# Side-chain swaps in a minibinder against a Rhizobium MaoC family dehydratase

Target, a MaoC family dehydratase from Rhizobium: MKLLDLYPPGTRLELGSVTFTADDIIRFAEKFDPQPFHVDAEAAKTYVFGALCASGWHTCANWMKSFIGFITREITRLKTEGIAPPKLGPSPGFAELQWLKPVYAGDTITFFMTPIDSRTVKGRHRYILNSALSEGVNQNGETVLRFKSNLIEFFPDEEPMP

Starting binder: MTLEEIEERLIEEFRRQVGENEELERMLRRNVRQIQAKSKAHGELTPEALENLYEFQMLMMFGEQGFARFLRRR

All structures and binding outcomes described here were computed, and none was measured.

1. The first mutant changed M to F at position 61, in binder helix 3. By the model it was more likely to bind than the starting design, and it became the template, the design on which further swaps were made. F61 kept the methionine's backbone hydrogen bond with target S91 and added packing against target G93. Glycine has no side chain to cover its backbone, so a flat ring may have suited this stretch of loop.

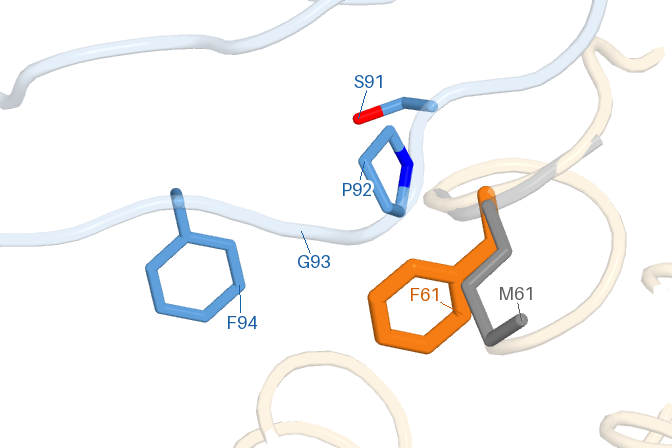
M to F at position 61, with the old side chain gray, the new one orange and target S91, P92, G93 and F94 blue. Here and below, any dashes link polar atoms that lie close in one sampled model; the description keeps to bonds found in a majority of the models.

2. This mutant combined E to P at position 23, L to S at position 59 and M to E at position 60. The model rated it less likely to bind, and the template stayed. Binder E23 had formed a salt bridge with target R119, which proline could not replace. Binder L59 and M60 had rested against target M64 and C60, which their polar replacements only grazed. Lost charge pairing or lost nonpolar packing could each have contributed.

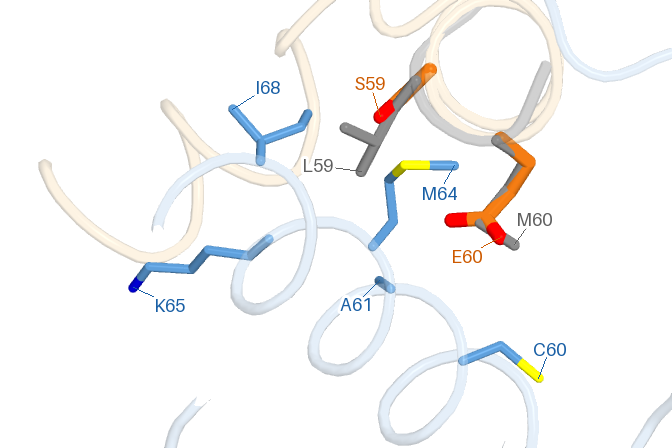
M to E at position 60 and L to S at position 59, with target C60, A61 and M64.

3. Swapping F to V at position 14, in helix 1, made the design far less likely to bind in the model, and the swap was dropped. The ring had reached target P90, P92 and I152, whereas valine held no lasting contact. The binder shifted, and its M27 and L28 lost contacts with target P92. The large side chain probably helped seat both helices against this loop.

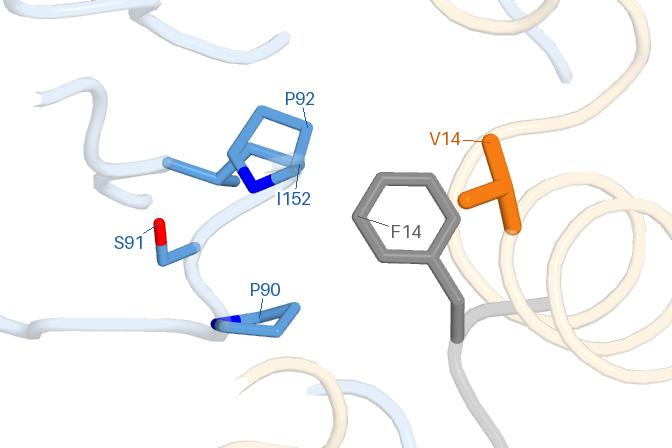
F to V at position 14, beside target P90, S91, P92 and I152.

4. Next came V to W at position 18, N to Q at position 21 and S to Y at position 39. Predicted binding became far less likely, so none was kept. Binder W18 still touched target P90 but lost valine's packing with Y127 and I152 and its backbone bond with R124. Binder Q21 lost the hydrogen bond to target K122, while Y39 gained contact with target F32. The binder moved, perhaps to accommodate the added bulk, but no single swap could be blamed.

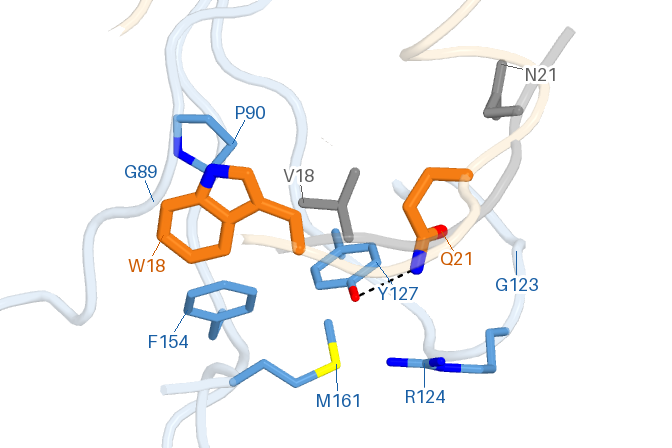
V to W at position 18 and N to Q at position 21, with target P90, R124, Y127 and F154.

5. With N to D at position 31, in helix 2, the model found the design about as likely to bind as the template, which was retained. Aspartate preserved the hydrogen bond to the backbone of target F94 but gave up packing with G93 and F94. Gains elsewhere, including a salt bridge from binder E48 to target K31, may have offset that loss.

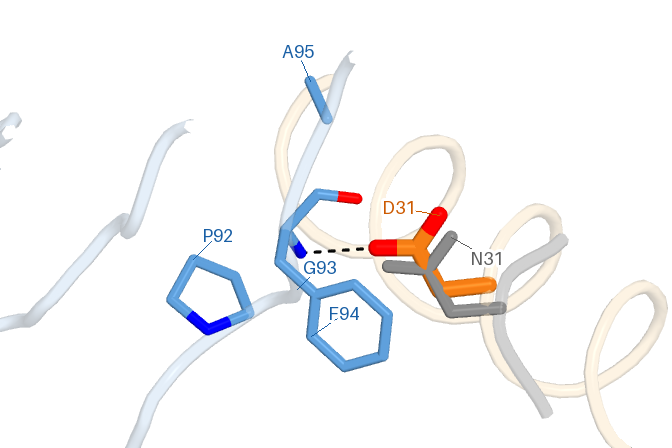
N to D at position 31, near target P92, G93, F94 and A95.

6. This mutant carried R to V at position 30, N to I at position 31 and F to V at position 56. It was far less likely to bind, by the model, and was set aside. The binder could not be placed reliably, so only the old contacts offered clues. Binder R30 had merely brushed target F94, but N31 had bonded to that residue's backbone, which an isoleucine side chain cannot do. Binder F56 had nestled among target F28, F32, W57 and A61, a patch valine would probably underfill.

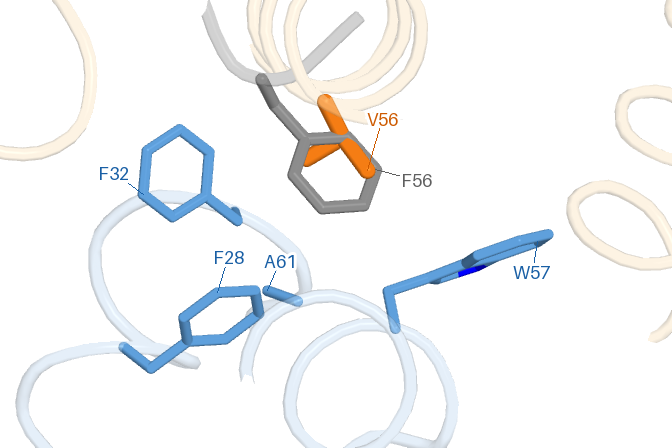
F to V at position 56, with target F28, F32, W57 and A61.

7. Changing Q to L at position 17 left the modelled likelihood of binding about the same, and the template stood. Both side chains lay against target P90 from helix 1. That contact apparently needed only some carbon surface, which either residue could supply.

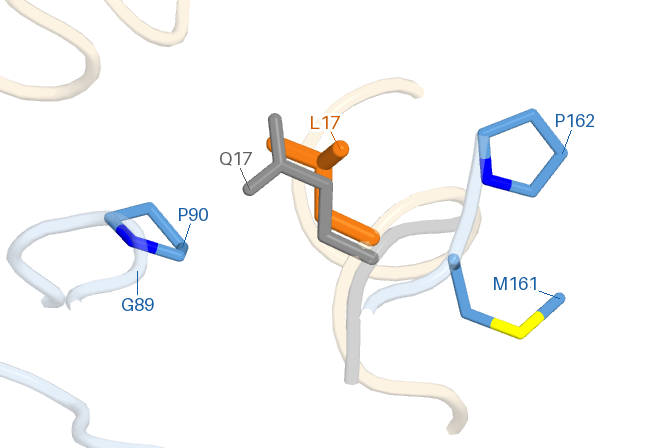
Q to L at position 17, beside target G89, P90, M161 and P162.

8. A swap of L to Q at position 53, in helix 3, made predicted binding neither clearly more nor less likely and was not kept. Leucine had made no persistent target contact. Glutamine reached target F32, but neighboring binder N52 stopped packing there, so one contact may simply have replaced another.

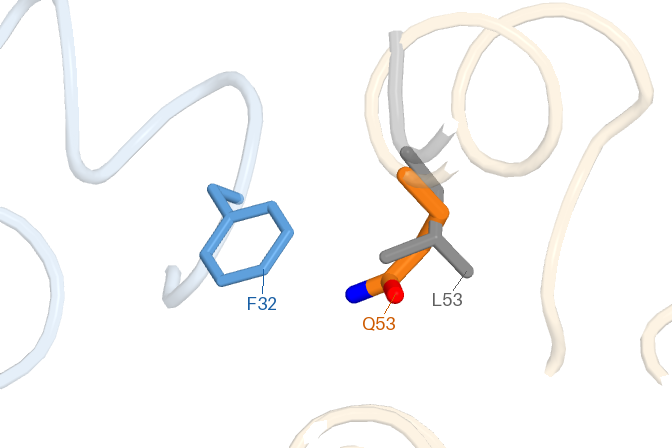
L to Q at position 53, with target F32.

9. The mutant with N to S at position 31 was more likely to bind, by the model, and became the template. Serine kept the hydrogen bond to the backbone of target F94 and still packed against that residue, though no longer against G93. A smaller polar group may have fitted more comfortably while preserving the F94 packing that aspartate had lost. No added contact accounted for the gain.

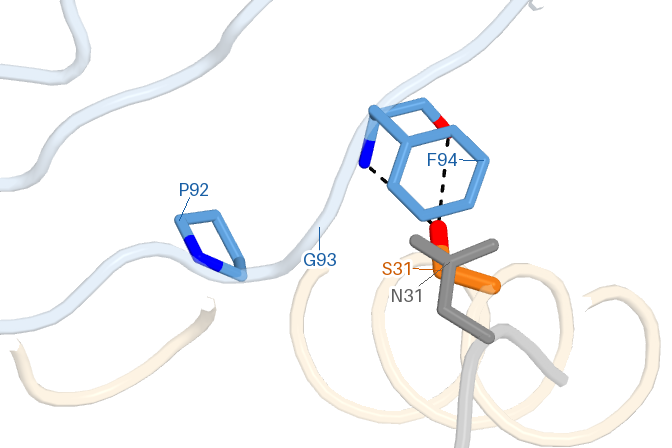
N to S at position 31, near target P92, G93 and F94.

10. At the binder's C terminus, R to M at position 74 left the design about as likely to bind in the model, and the template was unchanged. Arginine had no stable partner on the target, and methionine only skimmed target K31. Binder R73 gained a backbone hydrogen bond to K31 while N52 lost its packing there, suggesting an even trade.

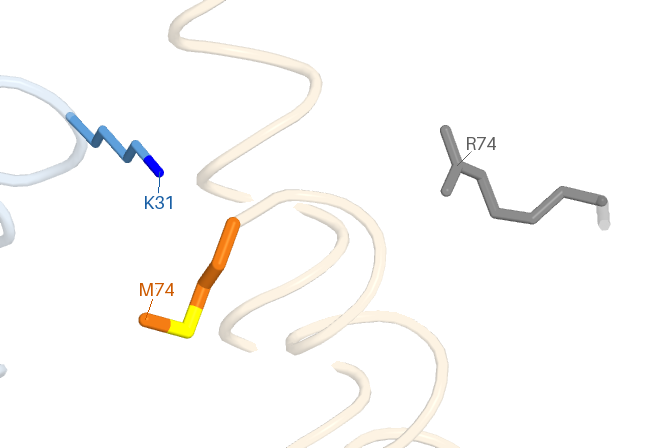
R to M at position 74, near target K31, with the old binder laid onto the new pose.

11. The model judged F to L at position 67, in helix 4, about as likely to bind as the template, which stayed in place. Neither side chain engaged the target consistently, which probably explained the indifference. New packing between binder E64 and target I68 brought no evident benefit.

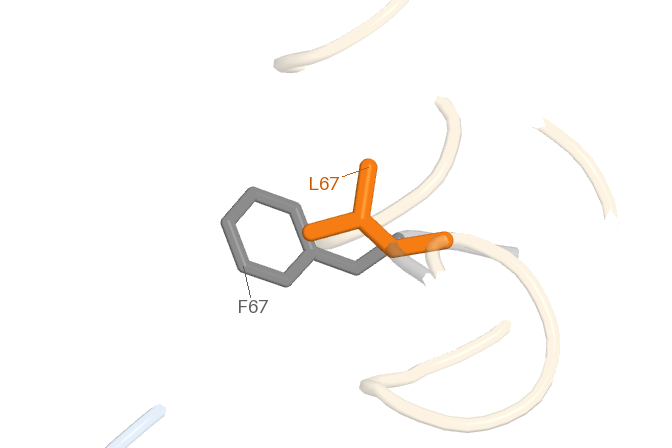
F to L at position 67, with no target residue close enough to be drawn.

12. Swapping F to S at position 61 made binding far less likely by the model, so phenylalanine was retained. The backbone hydrogen bond with target S91 survived, but the ring's packing against G93 and F94 vanished. The binder also shifted, and its M60 left target C60. The backbone bond alone seemed insufficient without a substantial side chain covering the loop.

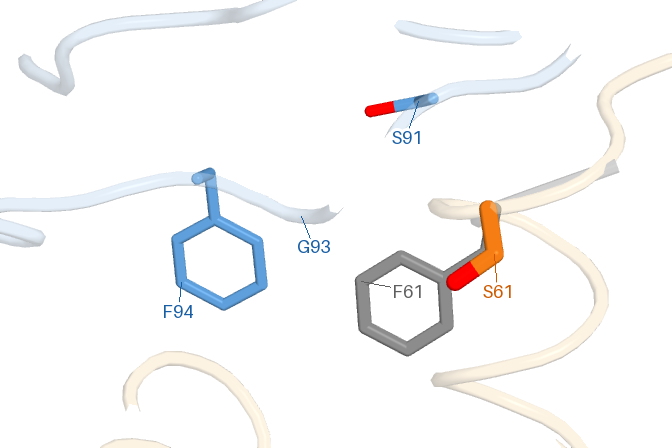
F to S at position 61, beside target S91, G93 and F94.

13. Helix 2 received L to F at position 28, Q to E at position 34 and I to V at position 35. The mutant was predicted to be less likely to bind and was dropped. Locally little was lost: binder F28 kept the contacts with target P92, V35 still met target W57 and F94, and E34 packed more closely against F94. However, the binder moved, and its R15, R16 and V18 lost backbone hydrogen bonds with target R124. Altered side-chain sizes in one helix may thus have displaced another.

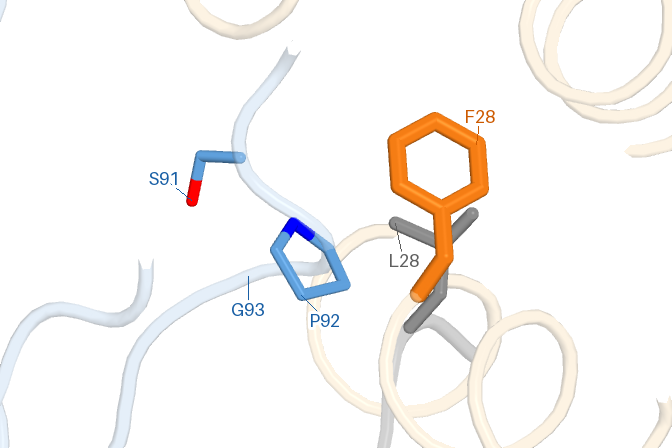
L to F at position 28, with target S91, P92 and G93.

14. With V to Y at position 18, the design was far less likely to bind in the model, and valine stayed. Tyrosine touched target P90 and F154 and made a backbone hydrogen bond to Y127, but lost valine's packing with Y127 and backbone bond with R124. Binder R15 and R16 also let go of target R124. The tryptophan-containing mutant had shown similar losses, suggesting that a large ring here pushed the end of helix 1 out of place.

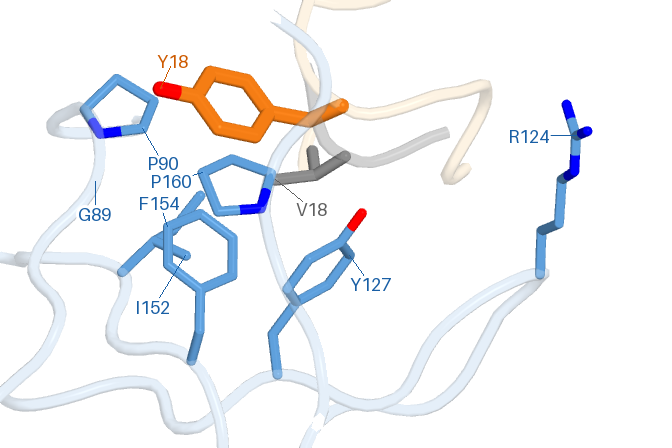
V to Y at position 18, among target P90, R124, Y127 and F154.

15. The swap of F to T at position 61 left the design less likely to bind, by the model, and was not adopted. Like serine, threonine kept the backbone bond with target S91 but lost the packing with G93 and F94. Its extra methyl group may have made the penalty milder than serine's, although its own contacts did not show why.

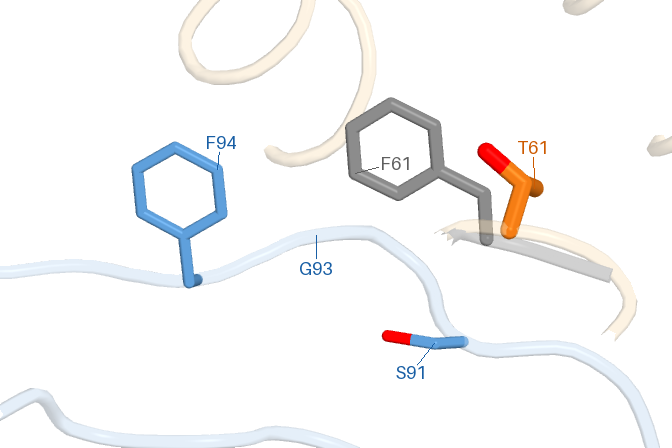
F to T at position 61, beside target S91, G93 and F94.

16. This mutant joined K to Y at position 38, F to L at position 67 and R to M at position 74. The model found it more likely to bind, and all three swaps entered the template. Binder K38 had lain against target W57 and W99. Y38 packed against target W57 and D33 and hydrogen-bonded to D33 and Q35, a mixed surface suited to a ring with a polar tip. Because the other swaps had each been neutral alone, tyrosine was the likeliest contributor. It was not tested alone, however, and binder L67 and M74 now reached target I68 and F28, respectively, so the gain may have been shared.

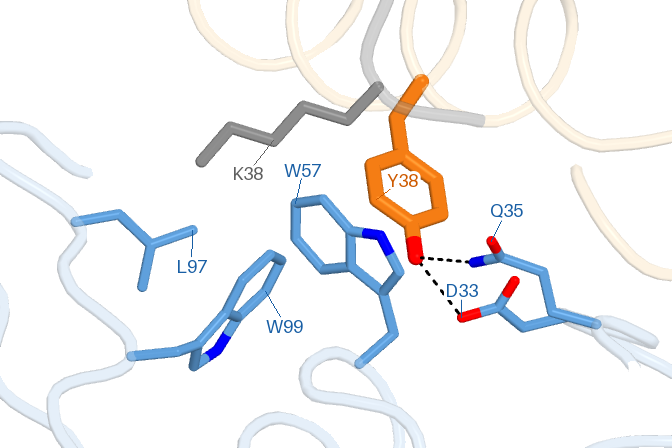
K to Y at position 38, with target D33, Q35, W57 and W99.

17. Together, E to R at position 23, Q to I at position 34 and L to R at position 71 made predicted binding far less likely, and the template held. Binder R23 replaced the salt bridge to target R119 with a nearby like charge. Binder I34 still met target F94, while R71 lost leucine's light touch on target K65. Binder L59, L67 and F70 also lost packing. Repulsion was a plausible cause, but could not be separated from these other changes.

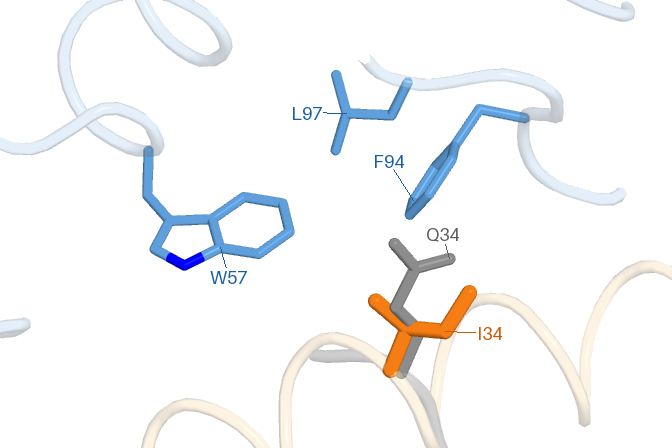
Q to I at position 34, near target W57, F94 and L97.

18. By the model, L to K at position 67 made the design far less likely to bind, so leucine was kept. Lysine still touched target I68 and also reached M64, but this put a charged side chain against nonpolar ones, probably at a cost in lost hydration. Elsewhere, binder Y38 lost its hydrogen bonds to target D33 and Q35, which may have added to the penalty.

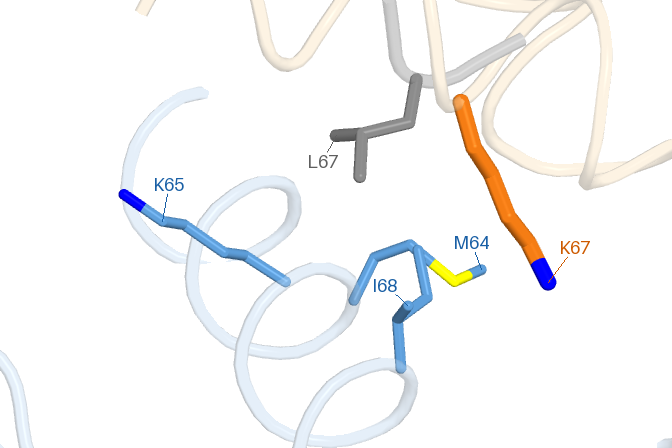
L to K at position 67, beside target M64, K65 and I68.

19. The mutant with F to V at position 56 was far less likely to bind in the model and was rejected. From helix 3, phenylalanine had contacted the rings of target F28, F32 and W57, whereas valine reached only F32. A small nonpolar residue apparently could not span this aromatic cluster. The same swap may therefore have contributed to the result for mutant 6.

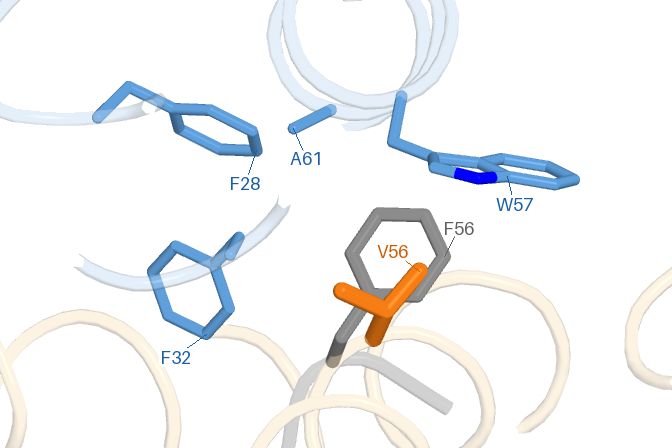
F to V at position 56, among target F28, F32, W57 and A61.

The best design overall was mutant 16, which the model rated far more likely to bind than the start, with a confidently predicted interface. It carried N to S at position 31, K to Y at position 38, M to F at position 61, F to L at position 67 and R to M at position 74.

Final binder: MTLEEIEERLIEEFRRQVGENEELERMLRRSVRQIQAYSKAHGELTPEALENLYEFQMLMFFGEQGLARFLRRM

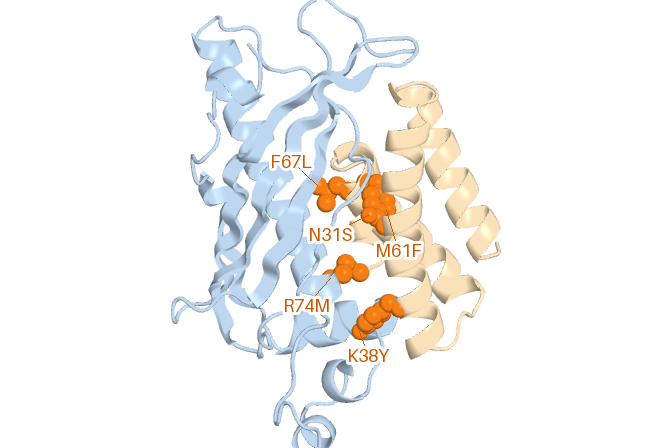
The whole final complex, with the target pale blue, the binder pale orange and side chains that differ from the start as orange spheres.

For this target, the predictions favored large aromatic side chains at binder positions 14, 56 and 61. F14 covered target P90, P92 and I152, F56 met target F28, F32 and W57, and F61 lay against target G93 and F94. Compact residues were preferred at other binder sites: valine at 18, beside target P90 and Y127, and serine at 31, bonding to the backbone of target F94.

The predictions also favored a nonpolar residue at binder position 67, near target I68. With evidence only from combined swaps, they supported tyrosine at 38 facing target D33 and Q35, glutamate at 23 opposite target R119, and nonpolar residues at 59 and 60 against target C60 and M64. Binder positions 17, 53 and 74 tolerated the alternatives tried. The changes to avoid, by the model, were small side chains at 14, 56 or 61, a bulky ring at 18, and positive charge at 67 or, less certainly, at 23.